Mutating a minibinder against a histidine kinase/HSP90-like ATPase domain protein

The target is a histidine kinase/HSP90-like ATPase domain-containing protein from Paenibacillus baekrokdamisoli, possibly just one domain of it.

Target sequence: MEVNKIKECITQRYPKWNVYIEPSGRSVWVSMNDGGINFFEVEVREEGVGITRRREVEEIDFSGHDEAFKDLEETFIYIDKNLIMK

Starting binder sequence: MDELEKFVEKVVREAFREFFSEDYKLVSVKVGYNVNKNGDELIVTIVVSIKYGDEEESVMFTVFVPPGDLEKLKRKIRLYLEKLSKEGFDYFN

Co-folded model of the target and the binder:
Amino acid sequence: MEVNKIKECITQRYPKWNVYIEPSGRSVWVSMNDGGINFFEVEVREEGVGITRRREVEEIDFSGHDEAFKDLEETFIYIDKNLIMK
Amino acid sequence: MDELEKFVEKVVREAFREFFSEDYKLVSVKVGYNVNKNGDELIVTIVVSIKYGDEEESVMFTVFVPPGDLEKLKRKIRLYLEKLSKEGFDYFN
């Protein structure tokens, strides 16, 4: 999936979020947050999309993403269902 | 590259040299950052691309520190890279 299309999809759905997008190797990495406590890391590959709620670096392990989806649309549904309102 | 990005890249490159064997090559370091709405938290996002033989993989991580606390920023970046070298190493195998 092209970087520009990913950027368009995210910014249309989350226009006020802070979004950082970086293609690297086989992945397009996305860091996105609402300026508060809702913070997600997203890895987009040809085979699917991984997503992790951001944790403090002291708590990170390398067991993989919190969830995986077939595409960005399912990922956005997950985000919307898991927003912490504060 | 601005001063914060230069500082972060330097920290990453120095930590990589310290924790990873010479078989690994640090291909690129990309840095993005912002301050939260309250102005009390600097959010730094880092993407590193690492090569081992013909394999090249990337990882993204984020650190949160008070704005201006470069010592804590350095410490958290080093902590992540040390963990990656010890626990995430098999990811490239």

Every structure and binding outcome here comes from a computed prediction of the interface, not from measurement.

Step 1 makes the binder mutations V47T, F64Y and E87S. On the binder's sheet, V47 touches target E22 and W29, and F64 touches target F39 and R54; on helix 2, E87 meets target F62. Predicted binding is reduced. Y64 adds a hydrogen bond to target R54, but T47 loses target W29, and that lost nonpolar contact may outweigh the gain.

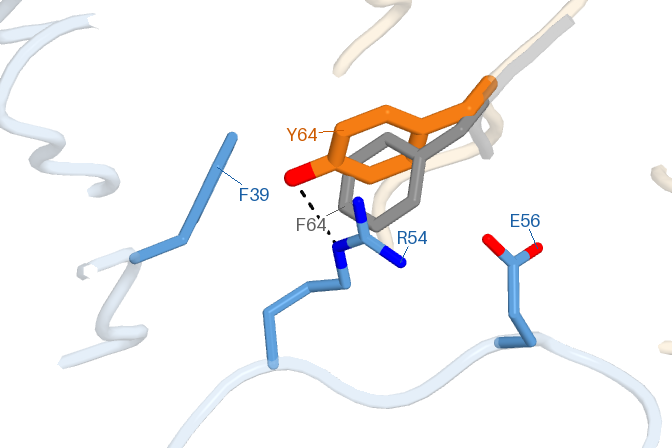
F64Y near target F39 and R54, with the old side chain gray, the new one orange and target residues blue. Here and below, any dashes link polar atoms that lie close in one sampled model; only those that persist from model to model count as bonds in the text.

Step 2 tries M60H and K83I. M60, on strand 3, lies across target W29, V30, S31 and E41. K83, on helix 2, hydrogen bonds to the target backbone at V57, E58 and I60. The modelled interaction gets much weaker, and no reliable pose emerges. Histidine is more polar and rigid than methionine, and isoleucine cannot form lysine's bonds, so either could be responsible.

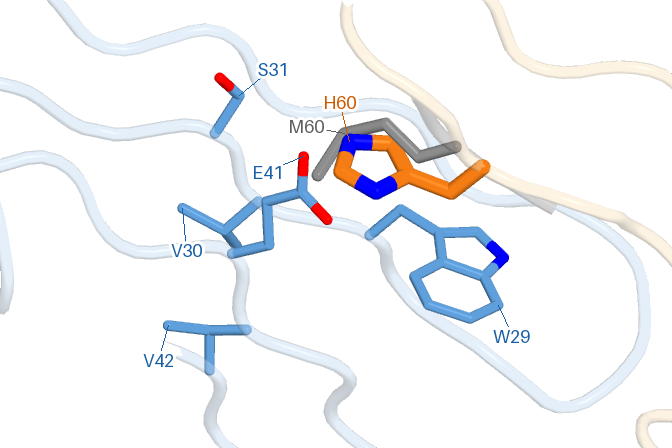
M60H beside target W29, V30, S31 and E41.

Step 3 pairs M60D, at that same patch, with K30D on strand 1, where the lysine rests against target E22. The pair is computed to be strongly unfavorable. Again the binder cannot be placed with confidence; plausibly the new acids repel target E22 and E41.

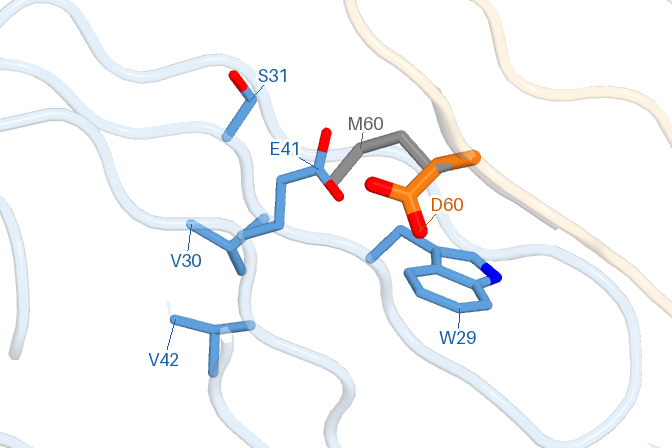
M60D, overlaid on the parent's pose, with target W29, S31 and E41.

Step 4 combines G32L, M60L and V63L in the sheet. G32 grazes target Y20, M60 covers the target's W29 patch, and V63 touches target V57. The variant underperforms in silico. L32 reaches target Y20, but L60 loses target V30 and S31, and L63 makes no lasting contact. Branched leucine may fit the patch less well than flexible methionine.

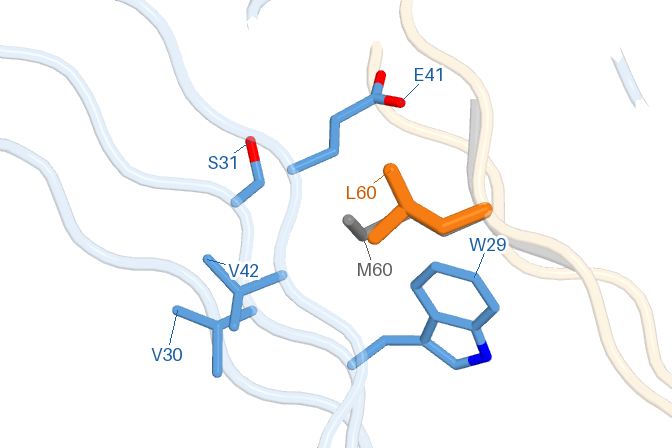
M60L with target W29, V30, S31 and E41.

Step 5 introduces N34T, V63T and K83Y. N34, on strand 1, touches target N18, while V63 and K83 engage the target segment around V57. Predicted binding is greatly reduced. Y83 lies against target I60 and F62 without the backbone hydrogen bonds, and T63 only skims target V57. Loosening both holds on this segment may be the cost.

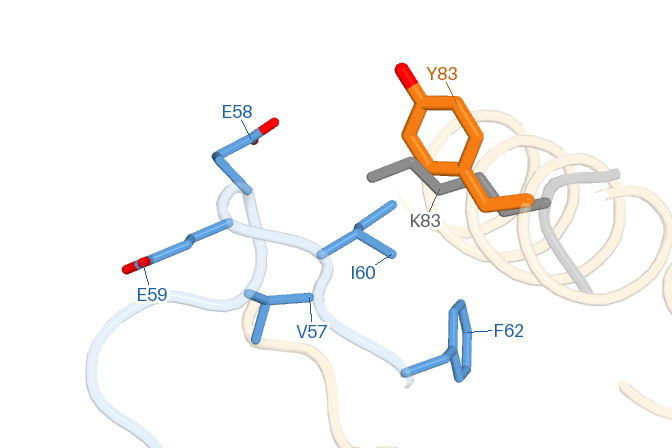
K83Y beside target V57, E58, I60 and F62.

Step 6 makes N34Y and L84Y, replacing residues that touch target N18 and F62, respectively. The modelled interaction gets weaker. Y34 hydrogen bonds to target N33 and Y84 keeps its partner, but binder K37, T45 and T62 lose hydrogen bonds, suggesting that the larger rings shift the fit.

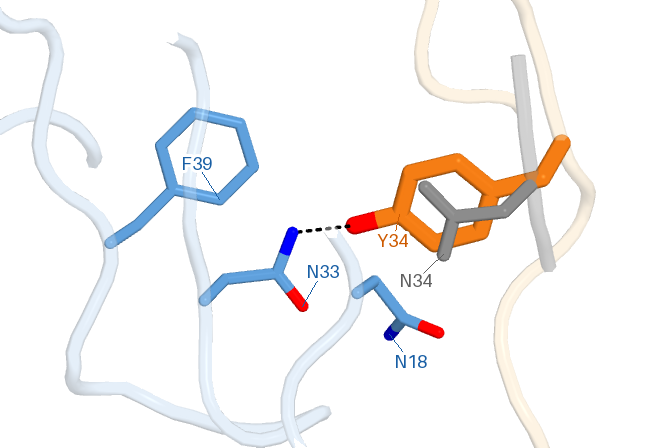
N34Y with target N18, N33 and F39.

Step 7 tests V47A and E87M, where valine touches target E22 and W29 and glutamate touches target F62. This is computed to be unfavorable. M87 keeps its contact, whereas A47 falls short of target W29. The same loss accompanies step 1, hinting that this contact matters.

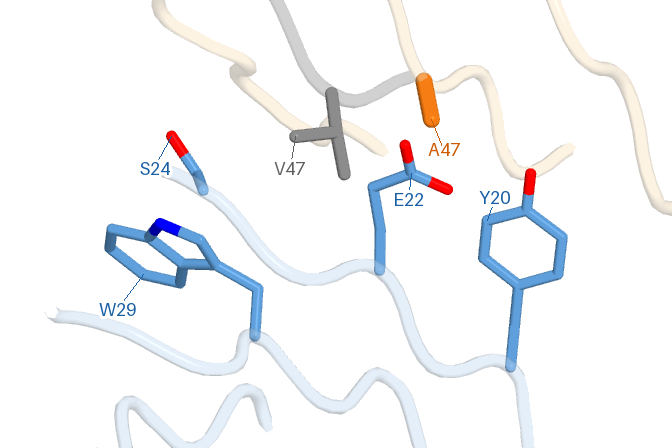
V47A near target E22 and W29.

Step 8 changes helix 2 with Y80V and F89Y. Y80 sits against target V57, I60 and F62, while F89 has no lasting target contact. Predicted binding is greatly improved, and this variant becomes the parent. V80 keeps the same partners and Y89 stays off the interface. Binder V59 now meets target F62, binder N34 hydrogen bonds to target N33, and binder E41 forms a salt bridge with target R55. The compact valine may let the surfaces settle together, although the two mutations are not tested separately.

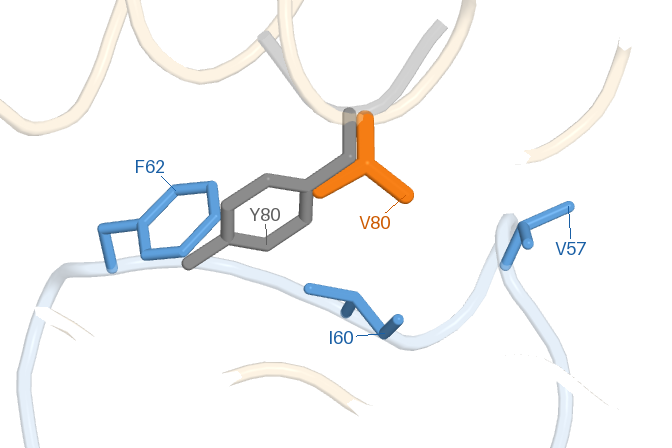
Y80V among target V57, I60 and F62.

Step 9 applies N36M, I43V and S49G to the new parent. Loop residue N36 touches target G35; on strand 2, I43 grazes target N33 and S49 hydrogen bonds to target S24. The result underperforms in silico. M36 spreads over target N33, G35 and G36, but G49 loses the bond, and glycine may also destabilize the strand.

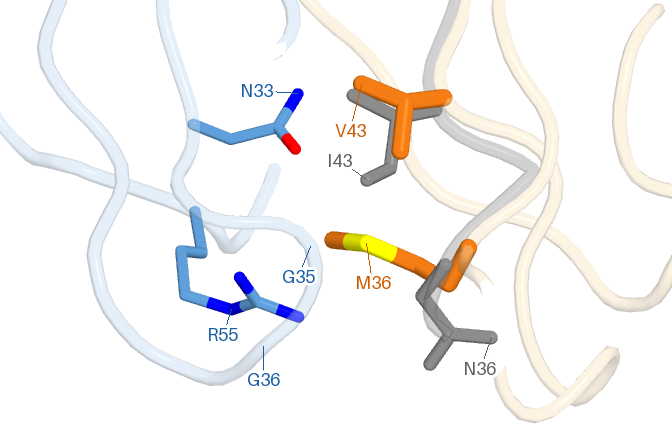
N36M and I43V near target N33, G35 and G36.

Step 10 makes S49R, E57D and F61T in the sheet. S49 bonds to target S24, while E57 and F61 brush target R45 and E41, respectively. The modelled interaction gets much weaker. R49 loses the bond and T61 meets target F62. D57 forms salt bridges with target R26 and R45 but sits near target E43. That repulsion, or the loss of an aromatic ring that may support the fold, could offset the gains.

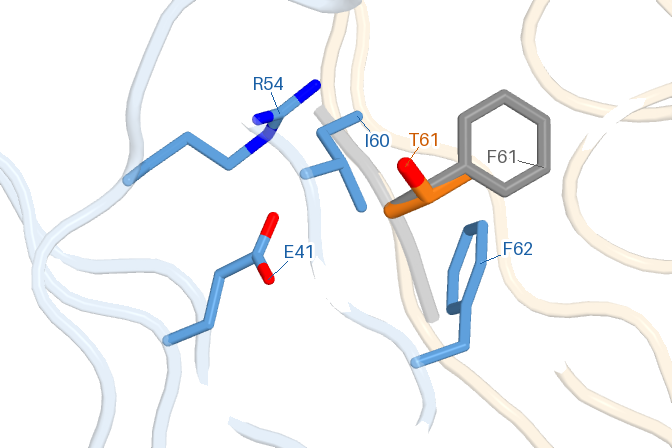
F61T with target E41, I60 and F62.

Step 11 combines G32T, F64Y and G88L. The glycines lightly touch target Y20 and F62, respectively, and F64 rests on target F39 and R55. These mutations are computed to be strongly unfavorable. T32 reaches target Y20, Y64 keeps its partners, and L88 makes no lasting contact. The contacts do not explain the drop, though F64Y also appears in step 1.

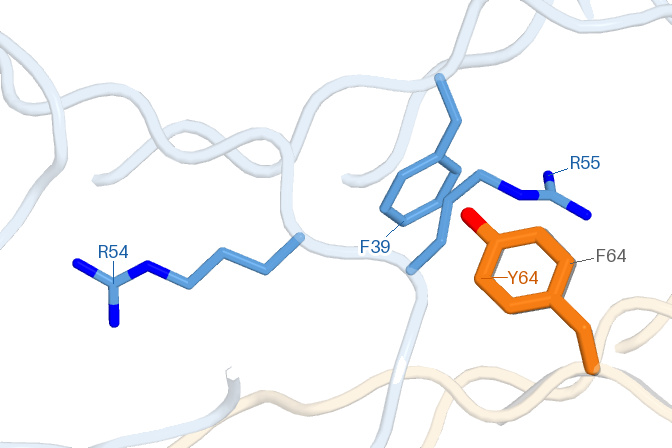
F64Y beside target F39, R54 and R55.

Step 12 introduces M1S, K37N and V48L. Of these, only loop residue K37 steadily engages the target, bonding to its backbone at D34 and G35. The variant outperforms the parent in silico and replaces it. N37 keeps the backbone-to-backbone bond with target G35 but not the bond to D34, and binder S49 loses its bond to target S24. With no contact gained, the reason is unclear; L48 might improve internal packing.

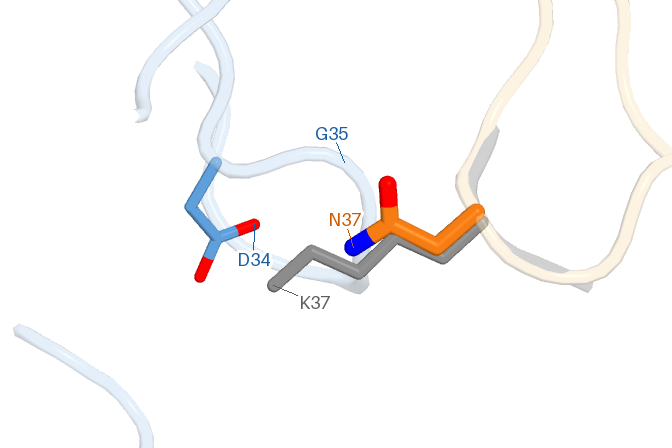
K37N next to target D34 and G35.

Step 13 tries E3P, G32N and D90N. E3 and D90 lie on the helices without lasting target contacts, and G32 skims target Y20. Predicted binding is essentially unchanged, so the parent stays. Binder N32 and M60 now touch target Y20, apparently for little net benefit.

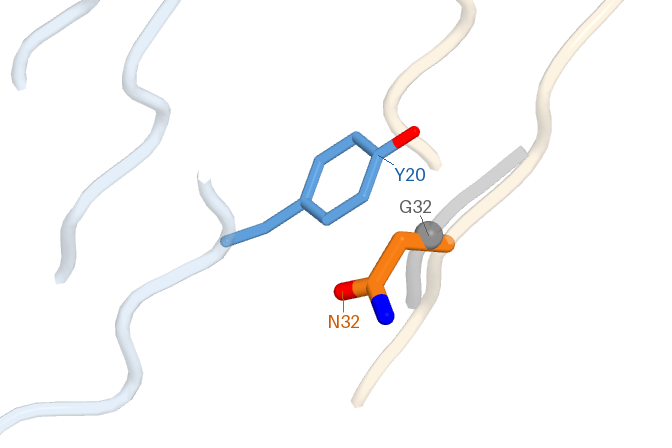
G32N beside target Y20.

Step 14 pairs G32N with L81V, at a helix 2 position off the interface. The modelled interaction stays about as strong, and the parent is kept. The same contacts with target Y20 appear, again suggesting that covering this ring further adds little.

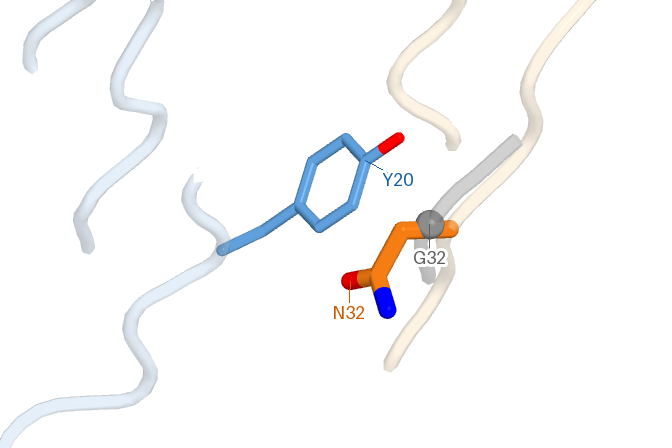
G32N and the ring of target Y20.

Step 15 joins G32N with E41L and E87K. Binder E41 pairs with target R55, and binder E87 lies near the like-charged target D61. The combination is computed to be roughly neutral and is not retained. K87 only grazes target D61 and F62, while L41 trades the salt bridge for contact with target E56. Relieved repulsion and lost attraction may cancel.

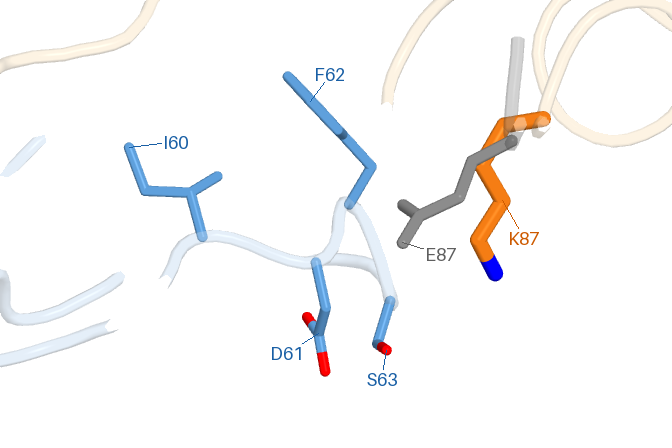
E87K near target D61 and F62.

Step 16 makes K76N and K83L on helix 2. K76 touches target V57, and K83 bonds to the target backbone at V57, E58 and I60. Predicted binding is about unchanged, leaving the parent in place. N76 keeps its contact, and L83 lies against target F62. Nonpolar packing may compensate for the lost hydrogen bonds, so their loss alone probably does not explain steps 2 and 5.

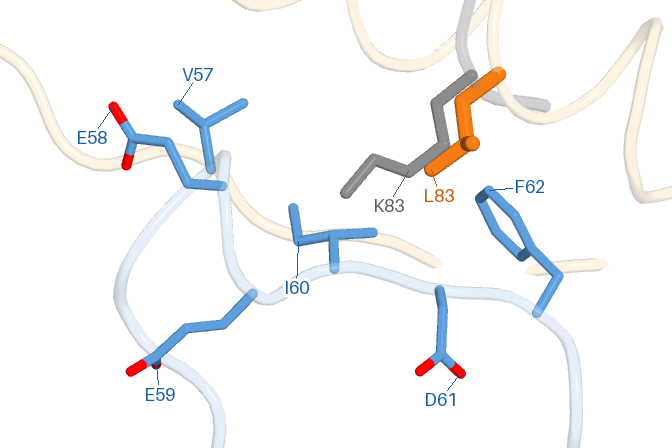
K83L with target V57, E58, I60 and F62.

The best design overall is the parent from step 12, carrying M1S, K37N, V48L, Y80V and F89Y. Its predicted binding is greatly improved over the start, and its interface is modelled with confidence.

Final binder sequence: SDELEKFVEKVVREAFREFFSEDYKLVSVKVGYNVNNNGDELIVTIVLSIKYGDEEESVMFTVFVPPGDLEKLKRKIRLVLEKLSKEGYDYFN

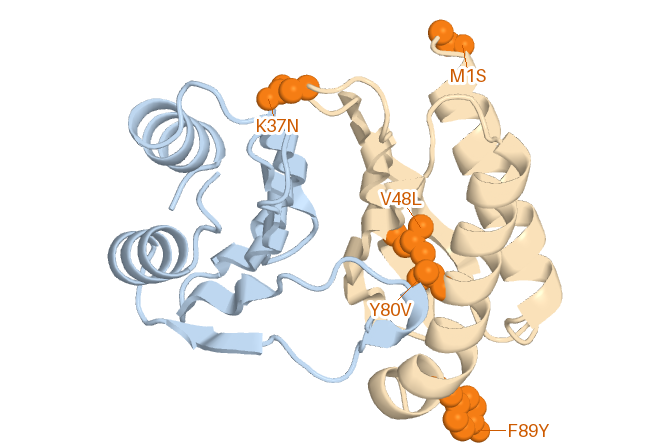
The final complex, with the target pale blue, the binder pale orange and side chains that differ from the start as orange spheres.

The predictions favor a binder sheet that covers the target's strands, with methionine at 60 and valine at 47 against target W29, and phenylalanine at 64 against target F39. Small hydroxyl residues at binder 45, 58 and 62 supply hydrogen bonds, though these positions are never varied. Binder helix 2 meets target V57 and F62, where the favored design has compact nonpolar V80 and L84, and position 83 appears to accept lysine or leucine.

The predictions disfavor variants that put histidine, aspartate or leucine at binder 60, threonine or alanine at 47, tyrosine at 64, 83 or 84, or glycine or arginine at 49. Extra contact with target Y20 brings no evident computed gain. Because every mutation comes with others, these preferences remain inferences.